The target is the bacterial tRNA(fMet)-specific endonuclease VapC: MISALIDTHAFVWFLTDDPQLSSPAHAFIYDHWRQGNLLAVSAISIVEIVYLEEKGRIPSGFVSSVVTLFSEHWQFPFVLVPLDMSILQILPQIPRTSVPDMPDRIIVATAKALDVPLVTKDQNIHQSGLVPVIW

The starting binder is a nanobody, numbered sequentially along its chain: QVQLVESGGGLVQAGGSLRLSCAASGFTENIFAMHWYRQAPGKEREWVAAIFTKGDITHYADSVKGRFTISRDNAKNTVYLQMNSLKPEDTAVYYCNVFLLGGGSDGGNYWGQGTQVTVSS

Backbone model:
Amino acid sequence: MISALIDTHAFVWFLTDDPQLSSPAHAFIYDHWRQGNLLAVSAISIVEIVYLEEKGRIPSGFVSSVVTLFSEHWQFPFVLVPLDMSILQILPQIPRTSVPDMPDRIIVATAKALDVPLVTKDQNIHQSGLVPVIW
Amino acid sequence: QVQLVESGGGLVQAGGSLRLSCAASGFTENIFAMHWYRQAPGKEREWVAAIFTKGDITHYADSVKGRFTISRDNAKNTVYLQMNSLKPEDTAVYYCNVFLLGGGSDGGNYWGQGTQVTVSS
Repeated sequence: MISALIDTHAFVWFLTDDPQLSSPAHAFIYDHWRQGNLLAVSAISIVEIVYLEEKGRIPSGFVSSVVTLFSEHWQFPFVLVPLDMSILQILPQIPRTSVPDMPDRIIVATAKALDVPLVTKDQNIHQSGLVPVIW
Repeated sequence: QVQLVESGGGLVQAGGSLRLSCAASGFTENIFAMHWYRQAPGKEREWVAAIFTKGDITHYADSVKGRFTISRDNAKNTVYLQMNSLKPEDTAVYYCNVFLLGGGSDGGNYWGQGTQVTVSS
């Protein structure tokens, strides 16, 4: 069972032990991992990570490591969610006035399609009421 | 220079125990996970157990669950595999693996040379 969708920054901060990840979000992810629950990451987050690495915002080699994490048969609790028609049909319901960035709109639409909360720091998403949020 | 040195392998009778160690040196901060794999002659390398540095979360292959315990010593940068109730089918070369985020060209994986475990009936 997928318990939540994790946005791009929360995912990177979790992997790197970055203190910008809130204590409640960290505890949520950790507790679900220990319980054997699955956590989702959108494929668009991998695209964002590629761009972050190319711009020098994260260390060289990070994309390769993340691809390996999803490719291995380890009991890694994150599942990659592709962008499919079920998500695309929901995307128009995510207003650009509330969620202006395309990757964020896709992430919110994905959380809505899965009917799960979104782990995100983004205050616009929090205030939007579009999906339940964790932070 | 990253180095992984396994030890603790040997010959043991079925039902016996062995403890494998893997000393890791030359690693920076960013070790994400440490693993044990094994490879029996003529078979593909098989994942056995993982310990993730976040909270020392552990996972095991079904074939070893309840019999093997992975642990680590943060101060010594060493991972262990306690193997109890050993069976002849556990006979293999056991490999230590360290996974780094942002590691080298091998996708972040680093491998030891392996240690032989032989379980006689």

All structures and binding effects here come from computation, not from measurement.

Q: Is predicted binding lost with F to Y at position 52 of the binder?

A: No, it's preserved. This CDR2 ring still rests against target W33, and tyrosine adds a hydrogen bond to the backbone of target W74. However, binder K54 loses its contact with target F14 and its salt bridge to D17, which may cancel the gain. The starting design stays.

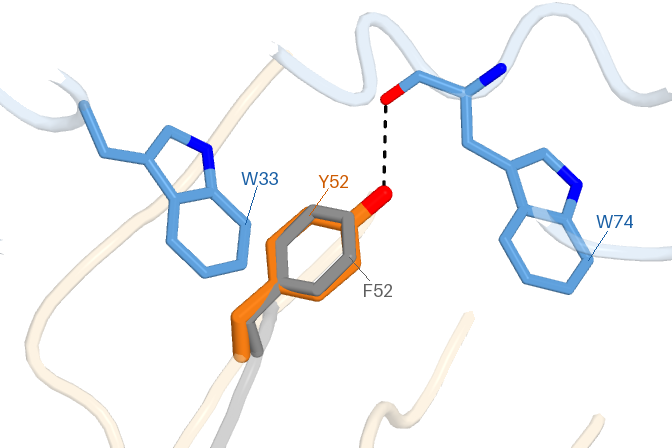
Position 52, F to Y, beside target W33 and W74, with the old side chain gray, the new one orange and target residues blue. Dashes in these pictures mark polar contacts in a single prediction; only those that persist from model to model count as bonds in the text.

Q: If I introduce H to Y at position 35, G to K at 102 and G to D at 103, does predicted binding go down?

A: Yes, it drops, and the mutant cannot be placed reliably. In CDR1, H35 lay against target W74. In CDR3, the G102 backbone hydrogen-bonded to target S65, while G103 grazed G61 and S65. Larger side chains may crowd these close approaches, but no single swap can be blamed.

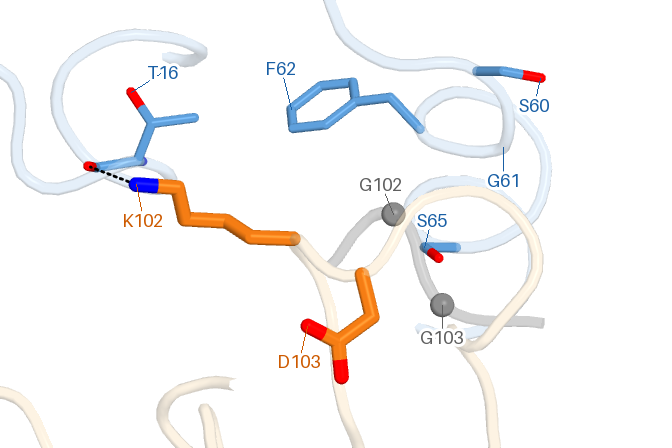
G to K at 102 and G to D at 103, near target S60, G61 and S65.

Q: Is the binder predicted to bind better with F to Q at position 32, L to P at 101 and G to D at 107?

A: No, far worse, with no dependable binding geometry. F32 in CDR1 touched target L15, L69 and F76, and L101 in CDR3 touched L15 and F62. The backbone of G107, also in CDR3, hydrogen-bonded to target T68. Polar glutamine and rigid proline plausibly cover that greasy patch poorly.

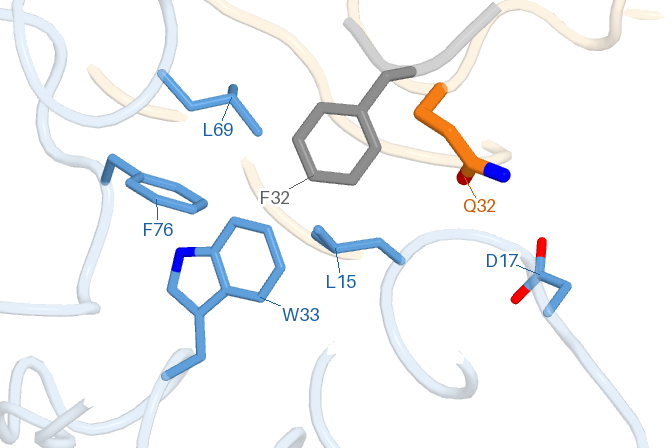
F to Q at 32, overlaid on the earlier pose, near target L15, L69 and F76.

Q: What's the predicted effect on binding of K to R at position 54, I to F at 57 and L to R at 101?

A: Strongly negative, and the pose becomes uncertain. In CDR2, K54 touched target F14, hydrogen-bonded to its backbone and paired with D17, while I57 nestled against Y30, W33 and R34. Arginine keeps the charge at 54 but introduces one at the hydrophobic 101 site, perhaps the costlier swap.

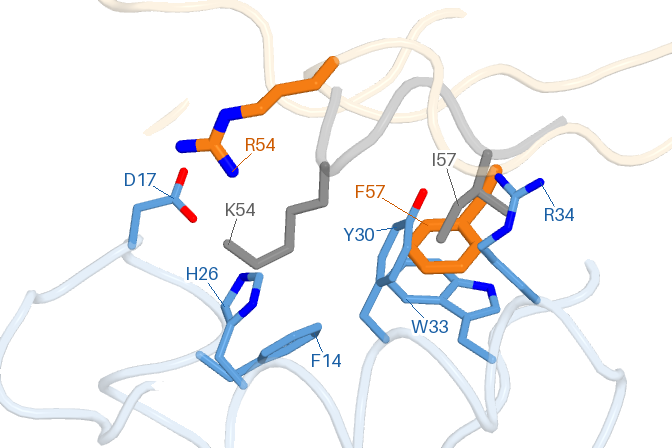
K to R at 54 and I to F at 57, overlaid on the earlier pose, near target D17, Y30 and W33.

Q: Is G to Y at position 55 likely to strengthen binding?

A: Yes, the prediction improves. This CDR2 glycine only brushed target Y30 and R34. Tyrosine lies against target F14, Y30 and W33 and hydrogen-bonds to the F14 backbone, apparently filling vacant space among aromatic rings. Binder K54 shifts its side-chain contact from F14 to D17, and binder H59 gains a hydrogen bond to the backbone of target Q75. This becomes the best design so far.

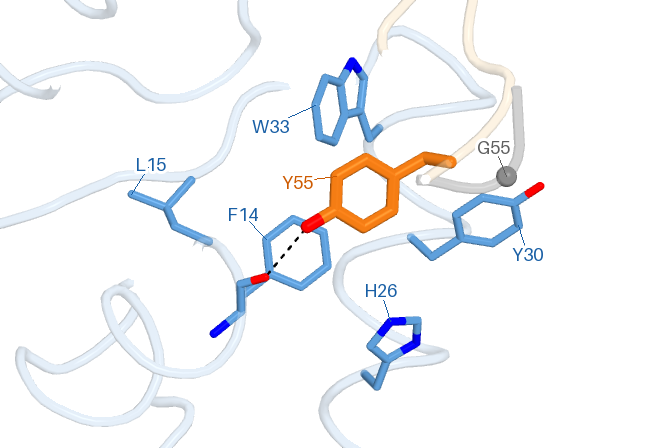
G to Y at 55, among target F14, Y30 and W33.

Q: Is predicted binding lost with F to L at position 99?

A: Yes, it declines. In CDR3, F99 spanned target S65, T68, L69 and W74. Leucine keeps the others but misses S65, suggesting that hydrophobicity needs the ring's breadth here. Binder G107 gains a backbone hydrogen bond to S65, while framework Y60 loses its own to target Q75. F99 stays.

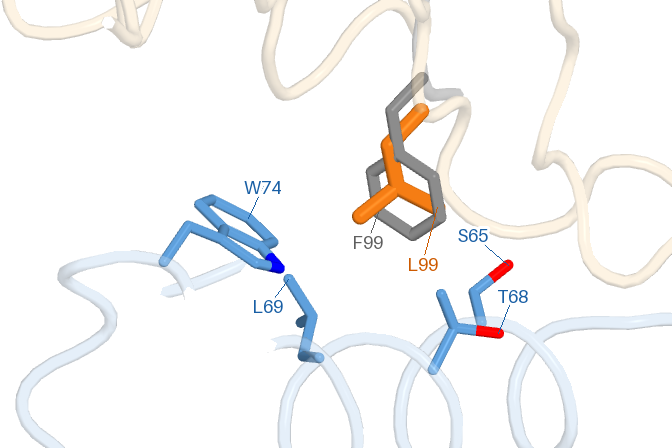
F to L at 99, beside target S65, T68, L69 and W74.

Q: If I introduce F to Y at position 32, does predicted binding go down?

A: Yes, it drops sharply, leaving no trustworthy pose. The only addition is a hydroxyl, but F32 sits against target L15, L69 and F76. Those nonpolar side chains probably offer it neither room nor a hydrogen-bond partner.

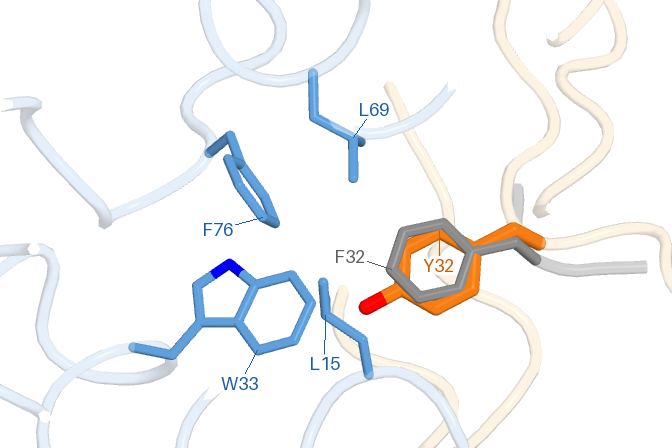
F to Y at 32, near target L15, L69 and F76.

Q: Is the binder predicted to bind better with F to P at position 32?

A: No, far worse, and again its placement is uncertain. Proline is nonpolar but probably too short to reach across target L15, L69 and F76, and it may distort CDR1. Together with the tyrosine result, this suggests that both shape and nonpolar character matter.

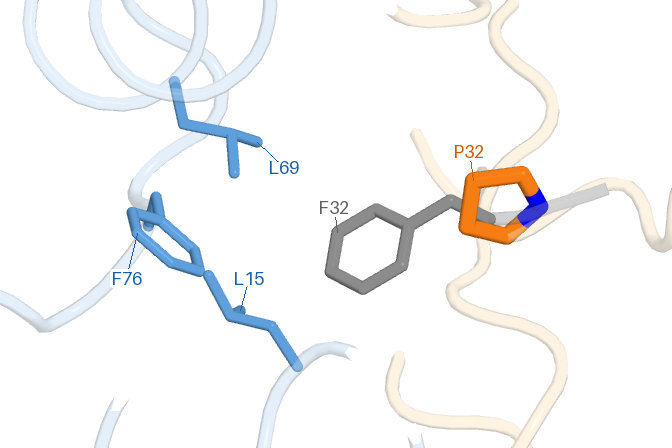
F to P at 32, overlaid on the earlier pose, near target L15, L69 and F76.

Q: What's the predicted effect on binding of Y to W at position 55, I to S at 57 and L to R at 101?

A: Strongly negative, and the binder docks differently. Position 55 leaves target F14, Y30 and W33 for L15, S65 and L69. Position 57 trades target Y30, W33 and R34 for a hydrogen bond to S65. Position 101 abandons target L15 and F62 to touch D17 and hydrogen-bond to its backbone. These new contacts evidently do not replace the original fit.

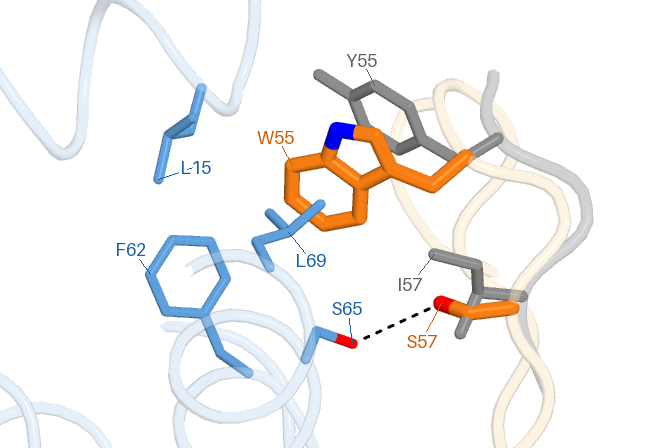
Y to W at 55 and I to S at 57, with the old binder overlaid on the new pose, near target L15, S65 and L69.

Q: Are F to L at position 52, Y to I at 55 and F to W at 99 likely to strengthen binding?

A: No, they are predicted to weaken it greatly, and no convincing complex emerges. The swaps remove the binder rings facing target W33 and F76 at 52, and F14, Y30 and W33 at 55. They also enlarge the ring beside target L69 and W74. Lost aromatic contact and crowding could both contribute.

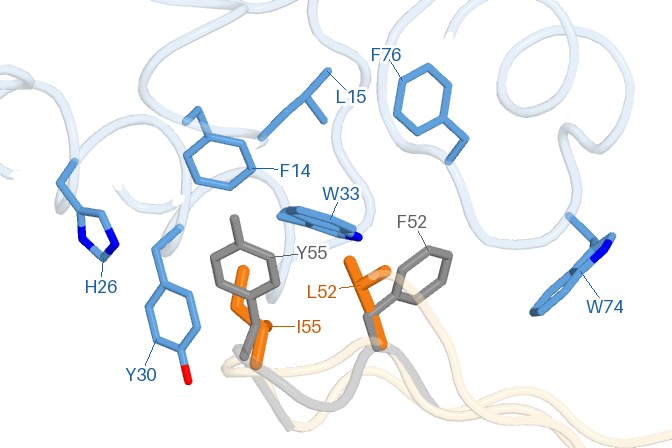
Y to I at 55 and F to L at 52, near target F14, Y30, W33 and F76.

Q: Is predicted binding lost with H to G at position 35, Y to R at 55 and F to Y at 99?

A: Yes, it declines steeply, and the pose is unreliable. Glycine removes the side chain that met target W74, arginine replaces the ring lying among target F14, Y30 and W33, and tyrosine adds a hydroxyl near target L69. Their separate costs are unknown.

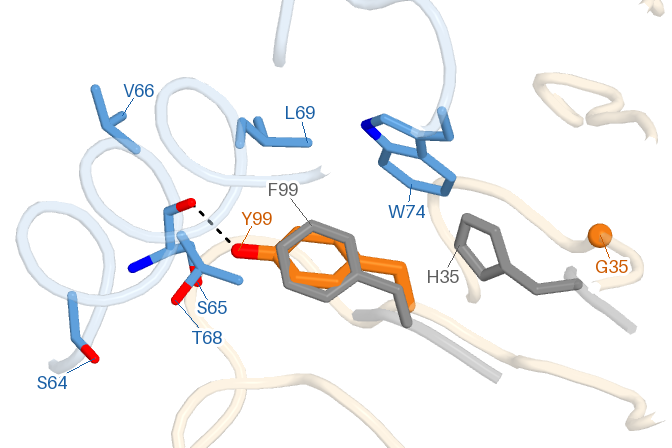
F to Y at 99 and H to G at 35, near target T68, L69 and W74.

Q: If I introduce L to R at position 101, does predicted binding go down?

A: Yes, it drops sharply, without a credible pose. Leucine suits target L15 and F62, whereas arginine would probably bury an unpaired charge there. Damaging on its own, this swap may explain much of the loss in the earlier mutants that carried it.

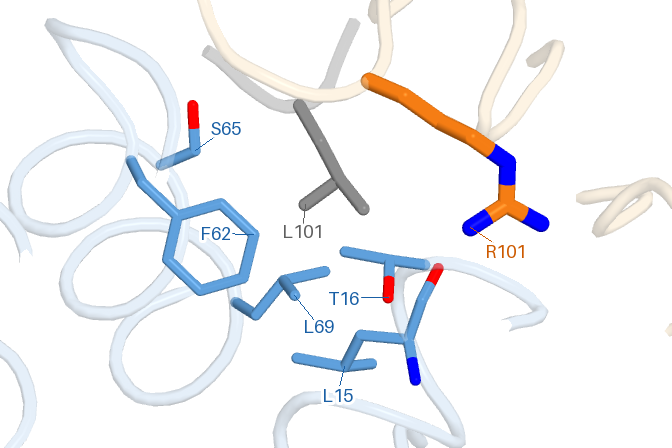
L to R at 101, overlaid on the earlier pose, near target L15 and F62.

Q: Is the binder predicted to bind better with N to R at position 30, A to T at 33 and K to R at 54?

A: Yes, better. In CDR1, position 30 has no consistent target contact before or after, while T33 newly grazes target W74. R54 still touches target D17 but exchanges lysine's salt bridge for a hydrogen bond to the backbone of target L15. Binder H59 adds a hydrogen bond to target Q75. These modest changes do not reveal which swap helps, and all three enter the best design so far.

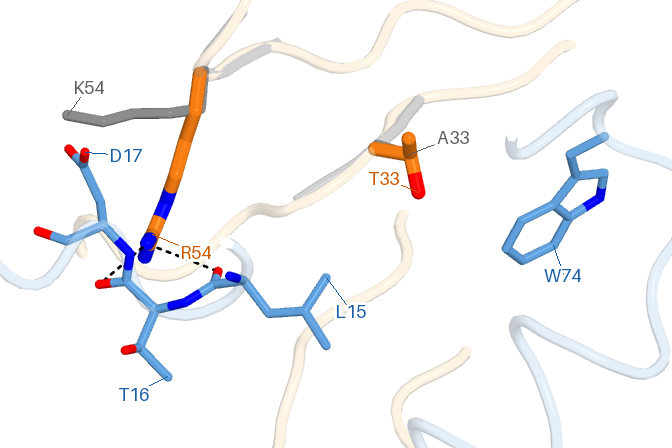
K to R at 54 and A to T at 33, near target L15, D17 and W74.

Q: What's the predicted effect on binding of T to K at position 33?

A: Strongly negative. Where threonine skimmed target W74, lysine forms a salt bridge with target E72, and binder F52 gains contact with Q75. But binder H35 loses its contact with W74, framework Y37 its hydrogen bond to W74, and framework W47 its contact with target H73. The long side chain seems to disrupt more than its salt bridge repays, so T33 stays.

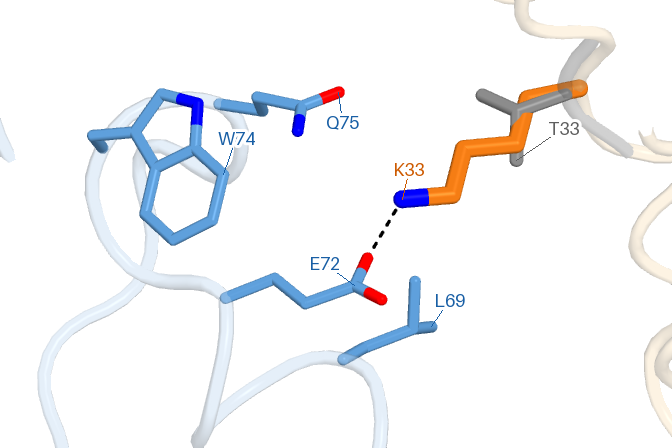
T to K at 33, near target E72 and W74.

Q: Are F to Y at position 52, G to N at 108 and N to K at 109 likely to strengthen binding?

A: Yes, the prediction improves. Y52 keeps target W33 and F76 and adds a hydrogen bond to the W74 backbone. In CDR3, position 108 goes from no lasting contact to hydrogen bonds with target S65 and T68. Position 109, which only grazed target T68 and W74, now lies against E72 and W74 and forms a salt bridge with E72. Binder W47 loses contact with target H73. Since Y52 alone was neutral earlier, the CDR3 pair may supply the gain, though that is untested. All three swaps join the best design so far.

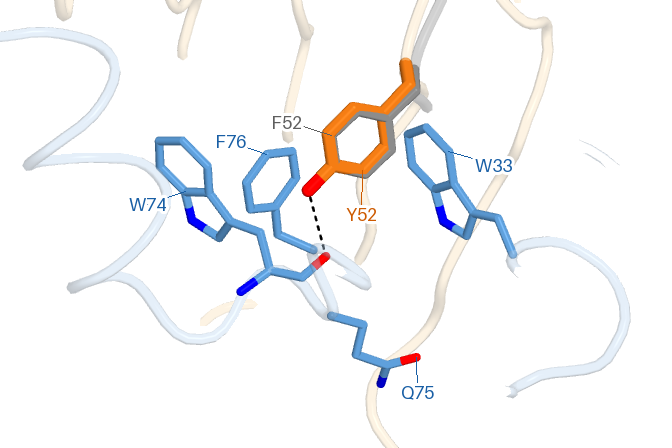
F to Y at 52, beside target W33, W74 and F76.

Q: Is predicted binding lost with Y to Q at position 55, F to Y at 99 and L to Y at 101?

A: Yes, it falls steeply, with no reliable placement. Glutamine gives up the ring facing target F14, Y30 and W33. The new tyrosines bring hydroxyls toward target L69 and W74 at 99, and L15 and F62 at 101. Any of these could spoil the fit.

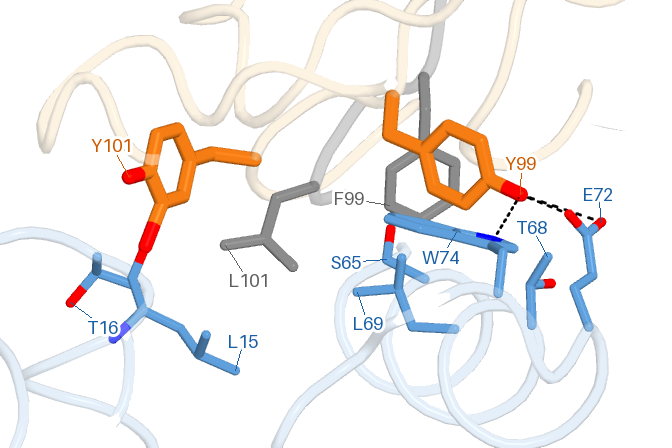
F to Y at 99 and L to Y at 101, near target L15, L69 and W74.

The overall best design carries R30, T33, Y52, R54, Y55, N108 and K109. It is predicted to bind far better than the start, with a confidently modelled interface in which R30 now forms a salt bridge with target D17.

Its sequence is: QVQLVESGGGLVQAGGSLRLSCAASGFTERIFTMHWYRQAPGKEREWVAAIYTRYDITHYADSVKGRFTISRDNAKNTVYLQMNSLKPEDTAVYYCNVFLLGGGSDGNKYWGQGTQVTVSS

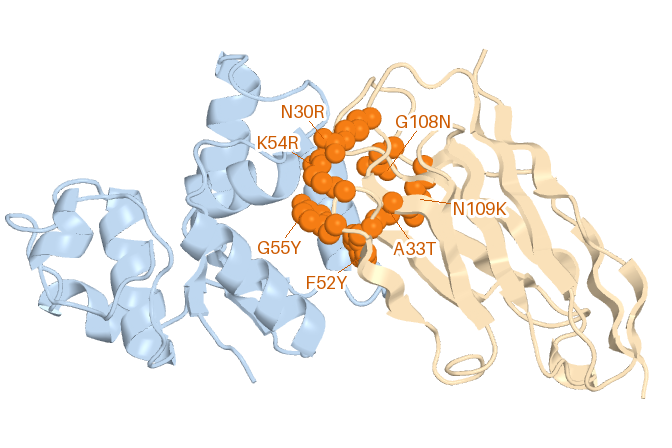
The final complex, with the target pale blue, the binder pale orange and side chains that differ from the start as orange spheres.

For this target, the predictions favor a closely fitted hydrophobic core: binder F32 and L101 over target L15, L69 and F62, and F99 against T68, L69 and W74. Target F14, Y30 and W33 suit a tyrosine at 55, the only swap that helps when tested alone, with Y52 and I57 alongside. Binder H35, Y37 and W47 hold target W74, while H59 and the Y60 backbone hydrogen-bond to Q75.

Around that core, the favored design places arginines at 30 and 54 by target D17, asparagine at 108 by S65 and T68, and lysine at 109 by E72, although these were tested only in groups. The predictions argue against tyrosine or proline at 32, leucine at 99, arginine at 101, and lysine at 33, where a new salt bridge comes at the expense of the hold on W74.